# Fitting an antibody to an acidic loop of a DUF551 protein

Let us begin with an aspartate, the third of four in a row on a loop of our target, a DUF551 domain-containing protein from Enterobacteriaceae. In the starting complex, it lay among an arginine, a lysine and a glutamate of an antibody Fv. All structures and outcomes here were computed, and none was measured in an experiment.

The target sequence: MGWIKCSDKLPDDDDFVLIWPLPDFGVELHVGQYGCFGKKGHGWYAQVYEHYSGVEFHPIVVTHWQPLPEPPTE

The starting antibody: VH: QVQLVQSGAEVKKPGASVKVSCKASGYLFLFYNIHWVRQAPGQGLEWMGRIEPFNGDAKYAPRLQDRVTMTRDTSTSTVYMELSSLRSEDTAVYYCARSQALALDYWGQGTTVTVSS VL: DVVMTQSPLSLPVTLGQPASISCKSSQSLVDSNGQNRLNWFQQRPGQSPRRLIYWASDRASGVPDRFSGSGSGTDFTLKISRVEAEDVGVYYCMQTLQEPRTFGQGTRLEIK

The predicted pose of the binder on its target:
Amino acid sequence: MGWIKCSDKLPDDDDFVLIWPLPDFGVELHVGQYGCFGKKGHGWYAQVYEHYSGVEFHPIVVTHWQPLPEPPTE
Amino acid sequence: QVQLVQSGAEVKKPGASVKVSCKASGYLFLFYNIHWVRQAPGQGLEWMGRIEPFNGDAKYAPRLQDRVTMTRDTSTSTVYMELSSLRSEDTAVYYCARSQALALDYWGQGTTVTVSS
Amino acid sequence: DVVMTQSPLSLPVTLGQPASISCKSSQSLVDSNGQNRLNWFQQRPGQSPRRLIYWASDRASGVPDRFSGSGSGTDFTLKISRVEAEDVGVYYCMQTLQEPRTFGQGTRLEIK
């Protein structure tokens, strides 16, 4: 399964998926979640480490997604 | 190869607690949420909540939120569901299920919990 | 909570004949993208539930093409074009638009 346009379909809430474009928070992040996390509303988020508060859900822009790949069989 | 293997059947008295385990294998445990769903005898399915193994965050069905706790142990790739203050109405088969973007794709074998006086 | 109502609750069917199961929600399951957040599951006797349909009409991998889902908004249908003996079990719809996620009561499909 290739990349899915967000305009066509959205994943189930809260699940990690591969995302495009890749947001850059010091390193490029490859996974995100679509959902409602705290007070920031329903949308796309990446979990980002913040020095004082630990991991926080940071809003991001996502145009395409795909399910995480299964592990190799061999 | 994806497997969710649950702990064995439990018999409990009203007022007690039960903790059911769900051991995951064959995939990246941290990156797939685990949902808990129960089924009372002869009845339908009830969603109880889900846990995100990556950070331990859980969301619970409001009807159960005062009595249910979901946790995980990342070193053993295991999630736990604990239900306290048991009542006879809590007699059910309890399932864990992996969430994969599209739906709950793999389910554990179920754990029968019987609450009897 | 979104209430999911299935009908019929019991569905005896002759082998090889079609079956149709209705699922109605107390409010629209259409998300902001126009997508219906409705899934179907099959539970064979003595087994865990199994995914059949997601997004109201998309068949999960490994599900025979005799299963099809349709509908939009509040009214959804699961159809089996030709019932086989292995299709015996209970069928559930589930909505994923709002928490808590909620299931229909189930439809028990049996062979006459």

Numbering runs sequentially along each chain, rather than by an antibody scheme. Our aspartate was target D14, and the site extended beyond its loop to target W65, L68 and E70. Each step was made on the best design so far, the current lead, and compared with it.

## Step 1: Heavy-chain E52M

Heavy-chain E52, in CDR-H2, rested against target F16 and hydrogen-bonded to target Q33 and Q47. With methionine there, the predicted effect was about neutral, and the current lead stayed. Methionine kept the F16 contact without the hydrogen bonds, suggesting that they brought little net benefit.

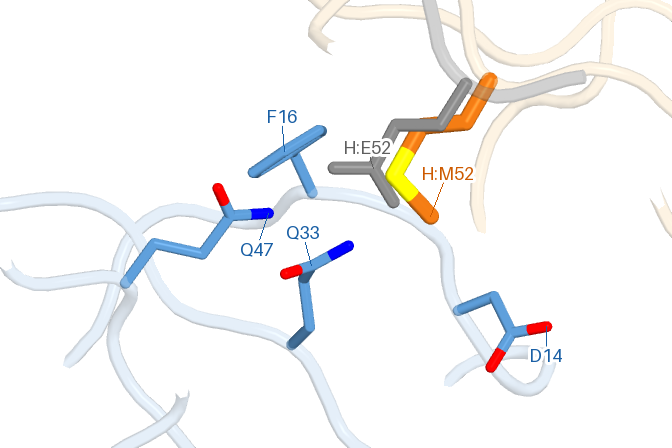
Heavy-chain E52M, with the old side chain in gray, the new one in orange, and target D14, F16, Q33 and Q47 in blue. The close-ups each come from a single predicted structure, whose polar contacts are dashed; only those that persist from model to model count as bonds in the text.

## Step 2: Heavy-chain A103G

In CDR-H3, heavy-chain A103 only grazed target D12. When it became glycine, the modelled interaction got stronger, and this design became the current lead. The glycine backbone hydrogen-bonded to D12, while heavy-chain K59 reached the backbone of target C36. Losing the methyl group may have let the loop settle more closely.

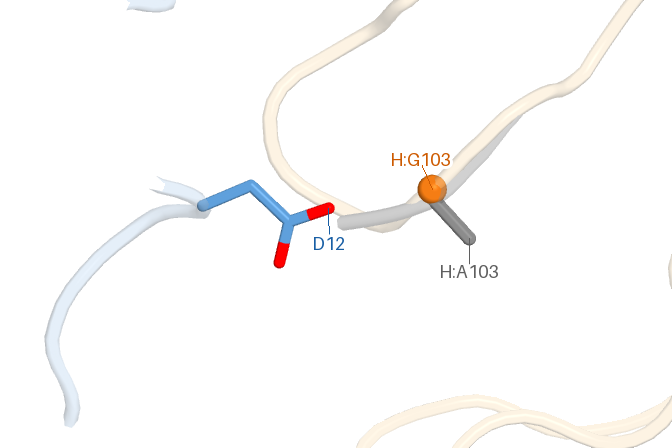
Heavy-chain A103G beside target D12.

## Step 3: Light-chain W55I + R101K

Light-chain W55, in CDR-L2, lay against target K9 and W65, while light-chain R101, in CDR-L3, formed a salt bridge with target D12. Changing them to isoleucine and lysine was predicted to destabilize the complex, and both mutations were dropped. No reliable arrangement of the partners emerged. The lost aromatic surface, the altered reach of the charge, or both could have been responsible.

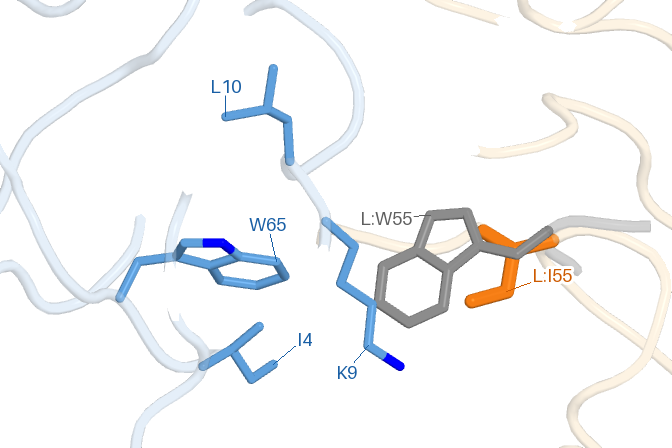
Light-chain W55I with target I4, K9, L10 and W65.

## Step 4: Heavy-chain A101G

Heavy-chain A101, in CDR-H3, touched target W65 and used its backbone to hydrogen-bond with target D12 and D15. The predicted effect of glycine was negative, so alanine stayed. Those hydrogen bonds survived, but the W65 contact vanished, as did the bond from heavy-chain K59 to target C36. New contacts with target P67 and L68 apparently could not replace the methyl group's packing.

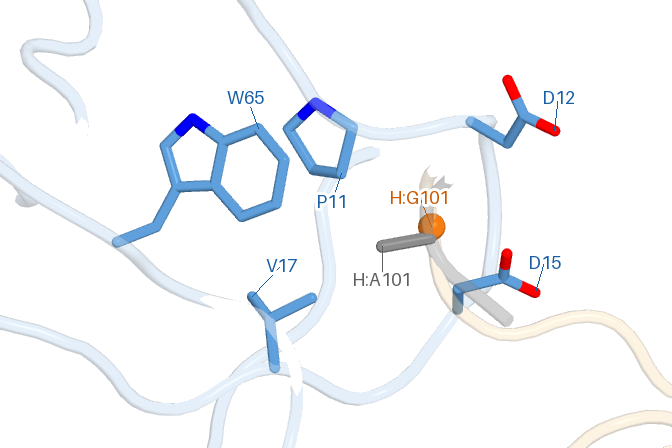
Heavy-chain A101G near target D12, D15 and W65.

## Step 5: Heavy-chain R98S

At the base of CDR-H3, heavy-chain R98 made a salt bridge with target E70. With serine, the modelled interaction got much weaker, and the mutation was discarded. The structure was too uncertain to interpret, but removing the positive charge plausibly left target E70 facing the acidic heavy-chain D105 without compensation.

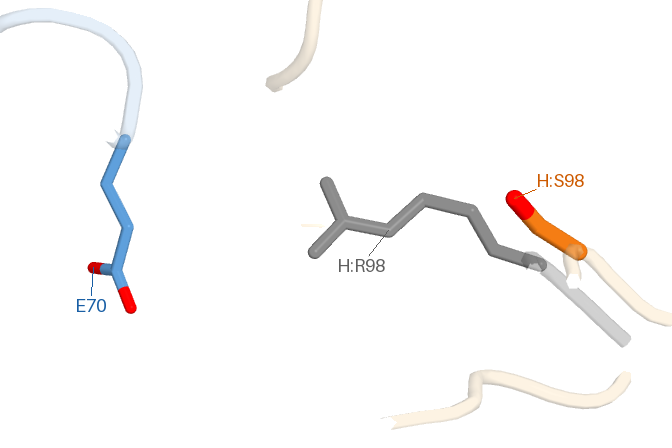
Heavy-chain R98S beside target E70.

## Step 6: Heavy-chain A101D

Aspartate now replaced heavy-chain A101, the CDR-H3 residue touching target D12, D15 and W65. This was predicted to destabilize the complex severely, and the current lead stood. No dependable geometry was obtained, although a carboxylate would probably be both crowded and repelled so near the target's aspartates.

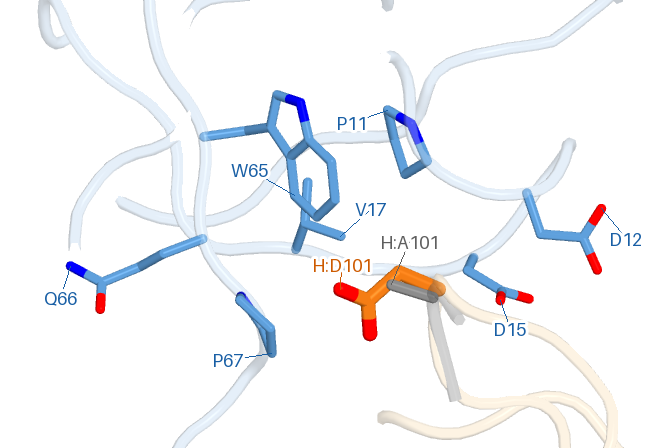
Heavy-chain A101D among target D12, D15, W65 and P67.

## Step 7: Heavy-chain N33Y

Heavy-chain N33, in CDR-H1, hydrogen-bonded to the backbone of target D14. For tyrosine, the predicted effect was strongly negative, and asparagine was retained. The antibody could not be placed with confidence. A bulky ring presumably could not fit where a short amide had approached the target's main chain.

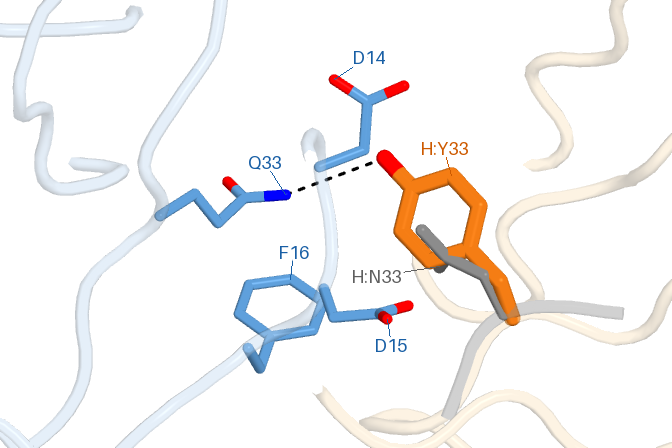
Heavy-chain N33Y with target D14, D15, F16 and Q33.

## Step 8: Light-chain N33K

Now to light-chain N33, in CDR-L1, which hydrogen-bonded to the backbone of target C6 and leaned on target S7 and L10. Lysine was predicted to stabilize the complex and joined the current lead. It kept the packing but lost the hydrogen bond, while light-chain R37 switched its salt bridge from target D13 to D12. Lysine made no salt bridge itself, so the gain may reflect that rearrangement or a general attraction to the acidic surface.

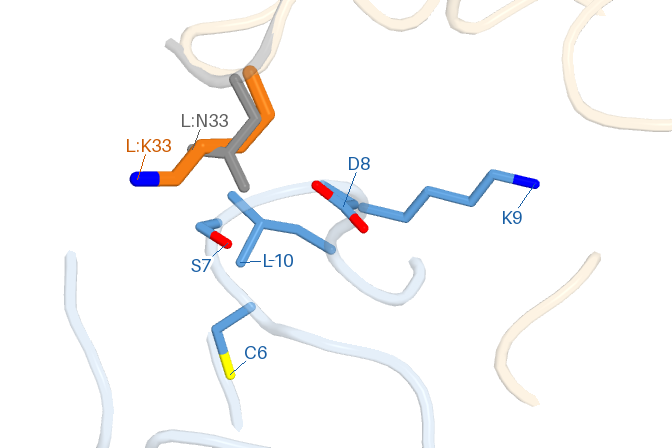
Light-chain N33K along target C6, S7, D8, K9 and L10.

## Step 9: Heavy-chain A101G

In the updated lead, heavy-chain A101 still bonded to target D12 and D15, but now rested on target P67. Glycine made the modelled interaction weaker and was set aside. The backbone bonds remained, while the packing and the link from heavy-chain K59 to target C36 disappeared. As in step 4, the methyl group seemed to help seat the loop.

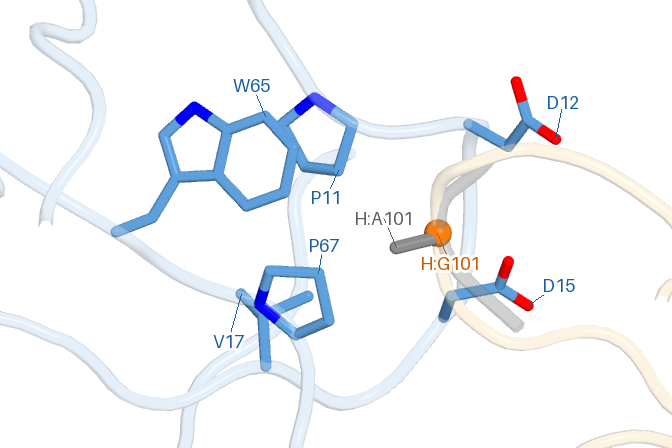
Heavy-chain A101G near target D12, D15, W65 and P67.

## Step 10: Heavy-chain Y27L + R98Y

Heavy-chain Y27, in CDR-H1, just brushed target P71, and heavy-chain R98 paired with target E70. Together, leucine and tyrosine had a negative predicted effect, and neither was kept. Leucine still skimmed P71, whereas the new tyrosine found no lasting contact. Hydrogen bonds appeared elsewhere, to target P69 and D12. Step 5 made the lost salt bridge the likelier cause, though these mutations were not separated.

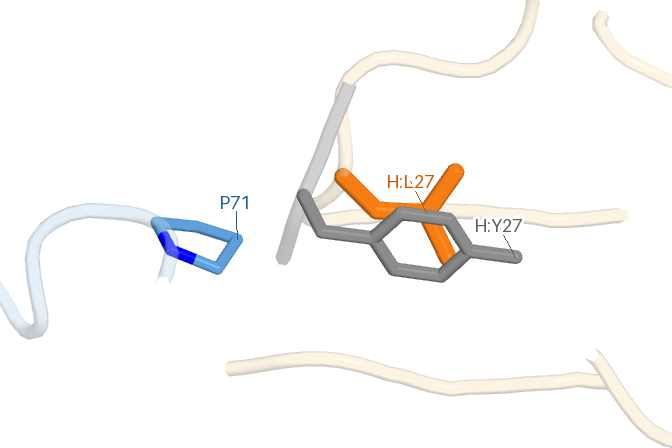
Heavy-chain Y27L beside target P71.

## Step 11: Heavy-chain E52M + Q100G

Methionine replaced heavy-chain E52, which contacted target F16, Q33 and Q47, and glycine replaced heavy-chain Q100, which lightly touched target D15 and P67 from CDR-H3. The modelled interaction got stronger, and both mutations entered the current lead.

Methionine lay against target F16 and Q33, while glycine made only glancing contact. Heavy-chain N33 gained a hydrogen bond to target D15, and heavy-chain N55 lost its bond to target Q47. Because E52M alone had been neutral in an earlier design, added freedom in CDR-H3 was a plausible explanation, but Q100G was never tested alone.

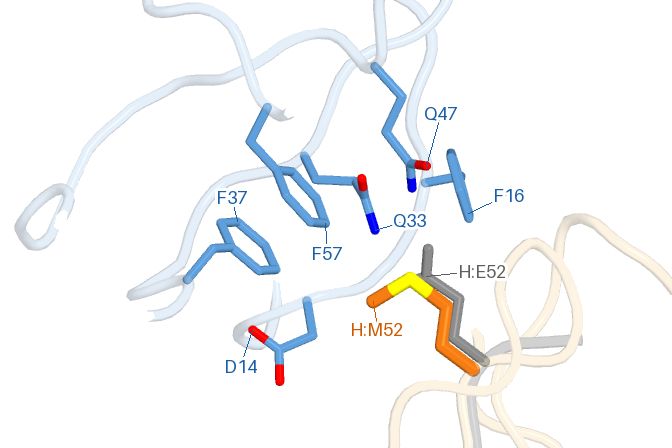
Heavy-chain E52M with target F16, Q33, F37 and Q47.

## Step 12: Light-chain S32W

Light-chain S32, in CDR-L1, made faint contact with target L10 and Y34. Tryptophan was predicted to destabilize the complex greatly and was rejected. It pressed against both residues and hydrogen-bonded to Y34, but light-chain R37 lost its salt bridge with target D12 and its bond to the target P11 backbone. The large ring probably displaced interactions worth more than its own.

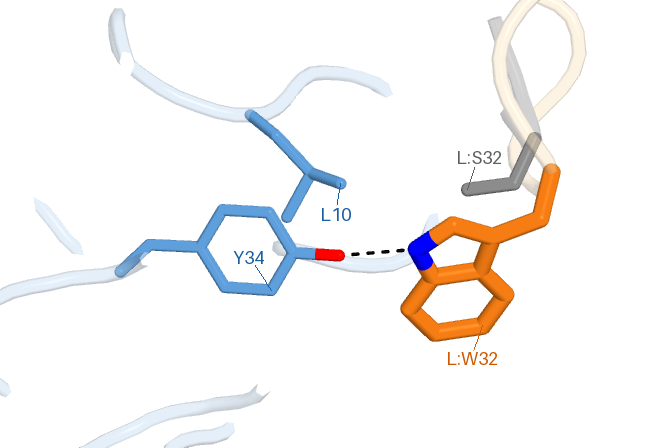
Light-chain S32W beside target L10 and Y34.

## Step 13: Heavy-chain F31L

In CDR-H1, heavy-chain F31 sat against the ring of target F16. With leucine, the modelled interaction became far weaker, so phenylalanine stayed. Leucine still touched F16 and also reached target L68, so the contacts did not explain the loss. Perhaps the fit between phenyl rings mattered.

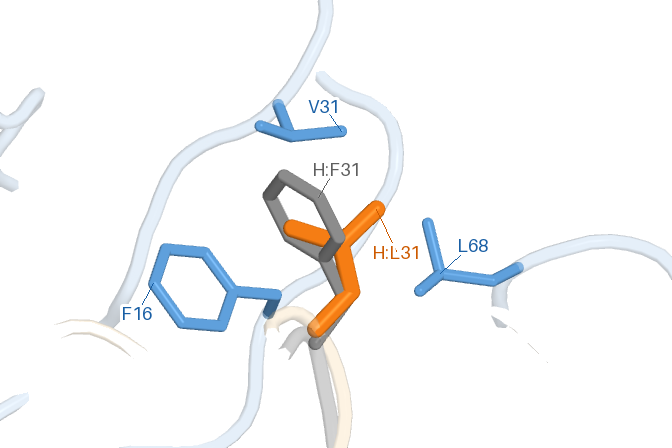
Heavy-chain F31L with target F16, V31 and L68.

## Step 14: Light-chain E99R

Light-chain E99, in CDR-L3, held its negative charge close to target D14. Arginine reversed that charge, and the predicted effect was negative, leaving the current lead unchanged. The arginine did form a salt bridge with D14, but heavy-chain K59 lost its own, and light-chain R101 lost its bridge to target D12. The added charge seemingly competed with positive residues already in place.

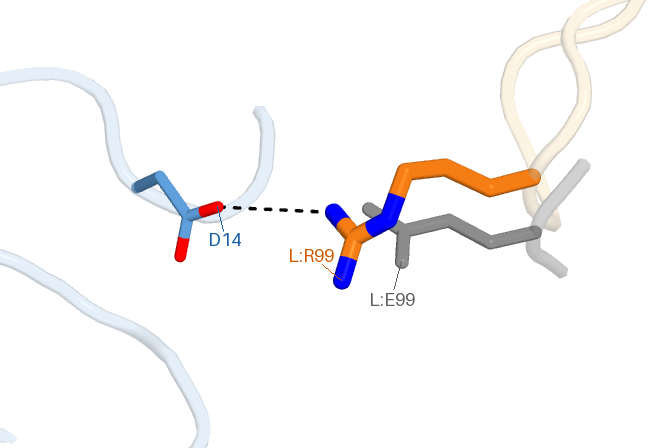
Light-chain E99R beside target D14.

## Step 15: Heavy-chain F31E

Heavy-chain F31, the neighbour of target F16, was next changed to glutamate. The modelled interaction got weaker, and the mutation was dropped. Glutamate scarcely reached target F16 and L68, consistent with a poor match to this nonpolar patch. Why it cost less than leucine was unclear from the contacts.

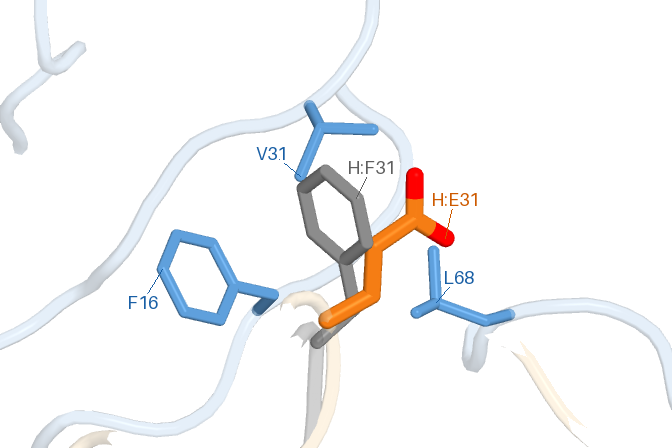
Heavy-chain F31E with target F16, V31 and L68.

## Step 16: Heavy-chain Y27V + F31H

Valine replaced heavy-chain Y27, at the fringe of target P71, and histidine replaced heavy-chain F31 against target F16. The pair was predicted to destabilize the complex sharply and was not carried forward. Valine remained peripheral. Histidine touched target F16 and L68 and made a backbone hydrogen bond with F16, while heavy-chain M52 lost contact with target Q33. A more polar ring may have been a poor substitute for phenylalanine, though valine could have shared the blame.

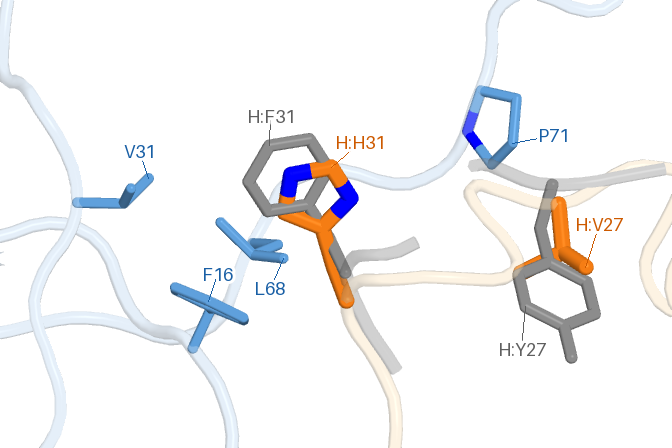
Heavy-chain Y27V + F31H with target F16, V31, L68 and P71.

## Step 17: Heavy-chain S99R

Heavy-chain S99, in CDR-H3, hydrogen-bonded to target D15. Arginine had a strongly negative predicted effect, and serine remained. The new side chain formed salt bridges with target D12 and D15, yet heavy-chain A101 and G103 lost their backbone bonds to D12, and heavy-chain N33 lost its bond to D15. Its bulk probably disrupted the close fit between the loops.

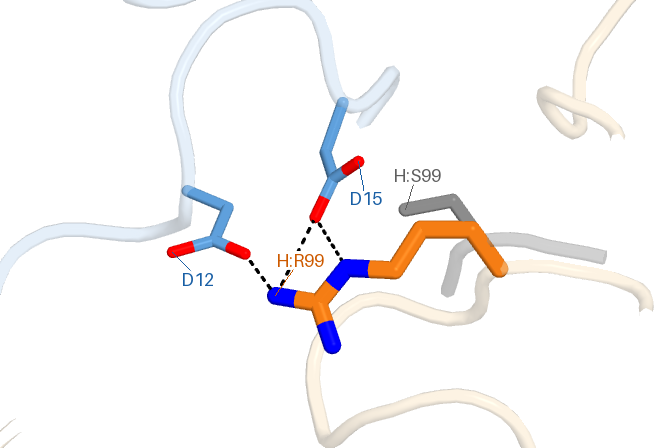
Heavy-chain S99R beside target D12 and D15.

## Step 18: Heavy-chain N33Y

By now, heavy-chain N33 hydrogen-bonded to target D15 as well as to the backbone of target D14. With tyrosine, the modelled interaction got much weaker, and the current lead held. The ring lay against D14 without either hydrogen bond, and heavy-chain M52 lost touch with target Q33. This supported the inference from step 7 that a small polar group suited the position.

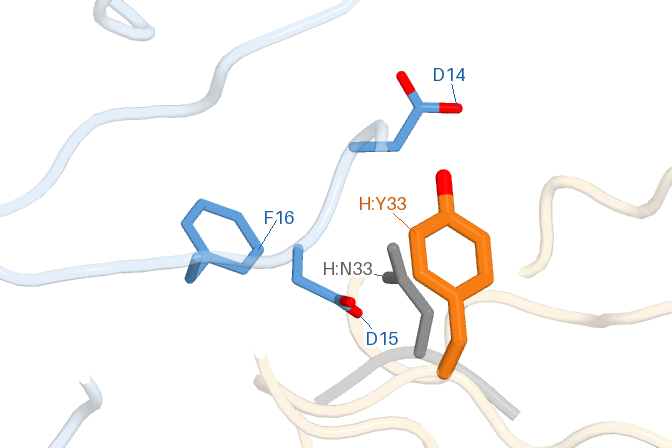
Heavy-chain N33Y with target D14, D15 and F16.

## The resulting design and what the target wants

The best design overall came from step 11 and carried heavy-chain E52M + Q100G + A103G with light-chain N33K. Its modelled interaction was far stronger than the starting antibody's, although the interface was predicted with only moderate confidence.

The final sequence: VH: QVQLVQSGAEVKKPGASVKVSCKASGYLFLFYNIHWVRQAPGQGLEWMGRIMPFNGDAKYAPRLQDRVTMTRDTSTSTVYMELSSLRSEDTAVYYCARSGALGLDYWGQGTTVTVSS VL: DVVMTQSPLSLPVTLGQPASISCKSSQSLVDSKGQNRLNWFQQRPGQSPRRLIYWASDRASGVPDRFSGSGSGTDFTLKISRVEAEDVGVYYCMQTLQEPRTFGQGTRLEIK

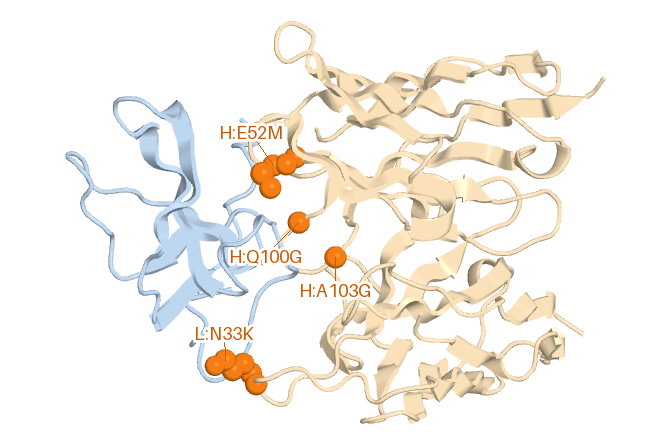
The whole final complex, with the target in pale blue, the antibody in pale orange, and side chains that differ from the start as orange spheres.

So what should we take away? The predictions favored a compact CDR-H3 lying close to target D12 and D15. On the heavy chain, that meant serine at 99, glycine at 103, possibly glycine at 100, and alanine at 101, where glycine seemed too little and aspartate too large or too acidic. The short amide of heavy-chain N33 completed this hydrogen-bonded centre.

Around it, the predictions favored phenylalanine at heavy-chain 31 against target F16, arginine at heavy-chain 98 opposite target E70, and lysine at light-chain 33. In the final model, heavy-chain R50 and K59 paired with target D14, light-chain R37 and R101 paired with target D12, and light-chain W55 covered target K9 and W65, though none of these was changed on its own.

The changes to avoid, on these predictions, were bulky rings at heavy-chain 33 or light-chain 32, and extra arginines aimed at aspartates that already had partners. Even on so acidic a target, a new salt bridge was a poor trade when it displaced the existing network.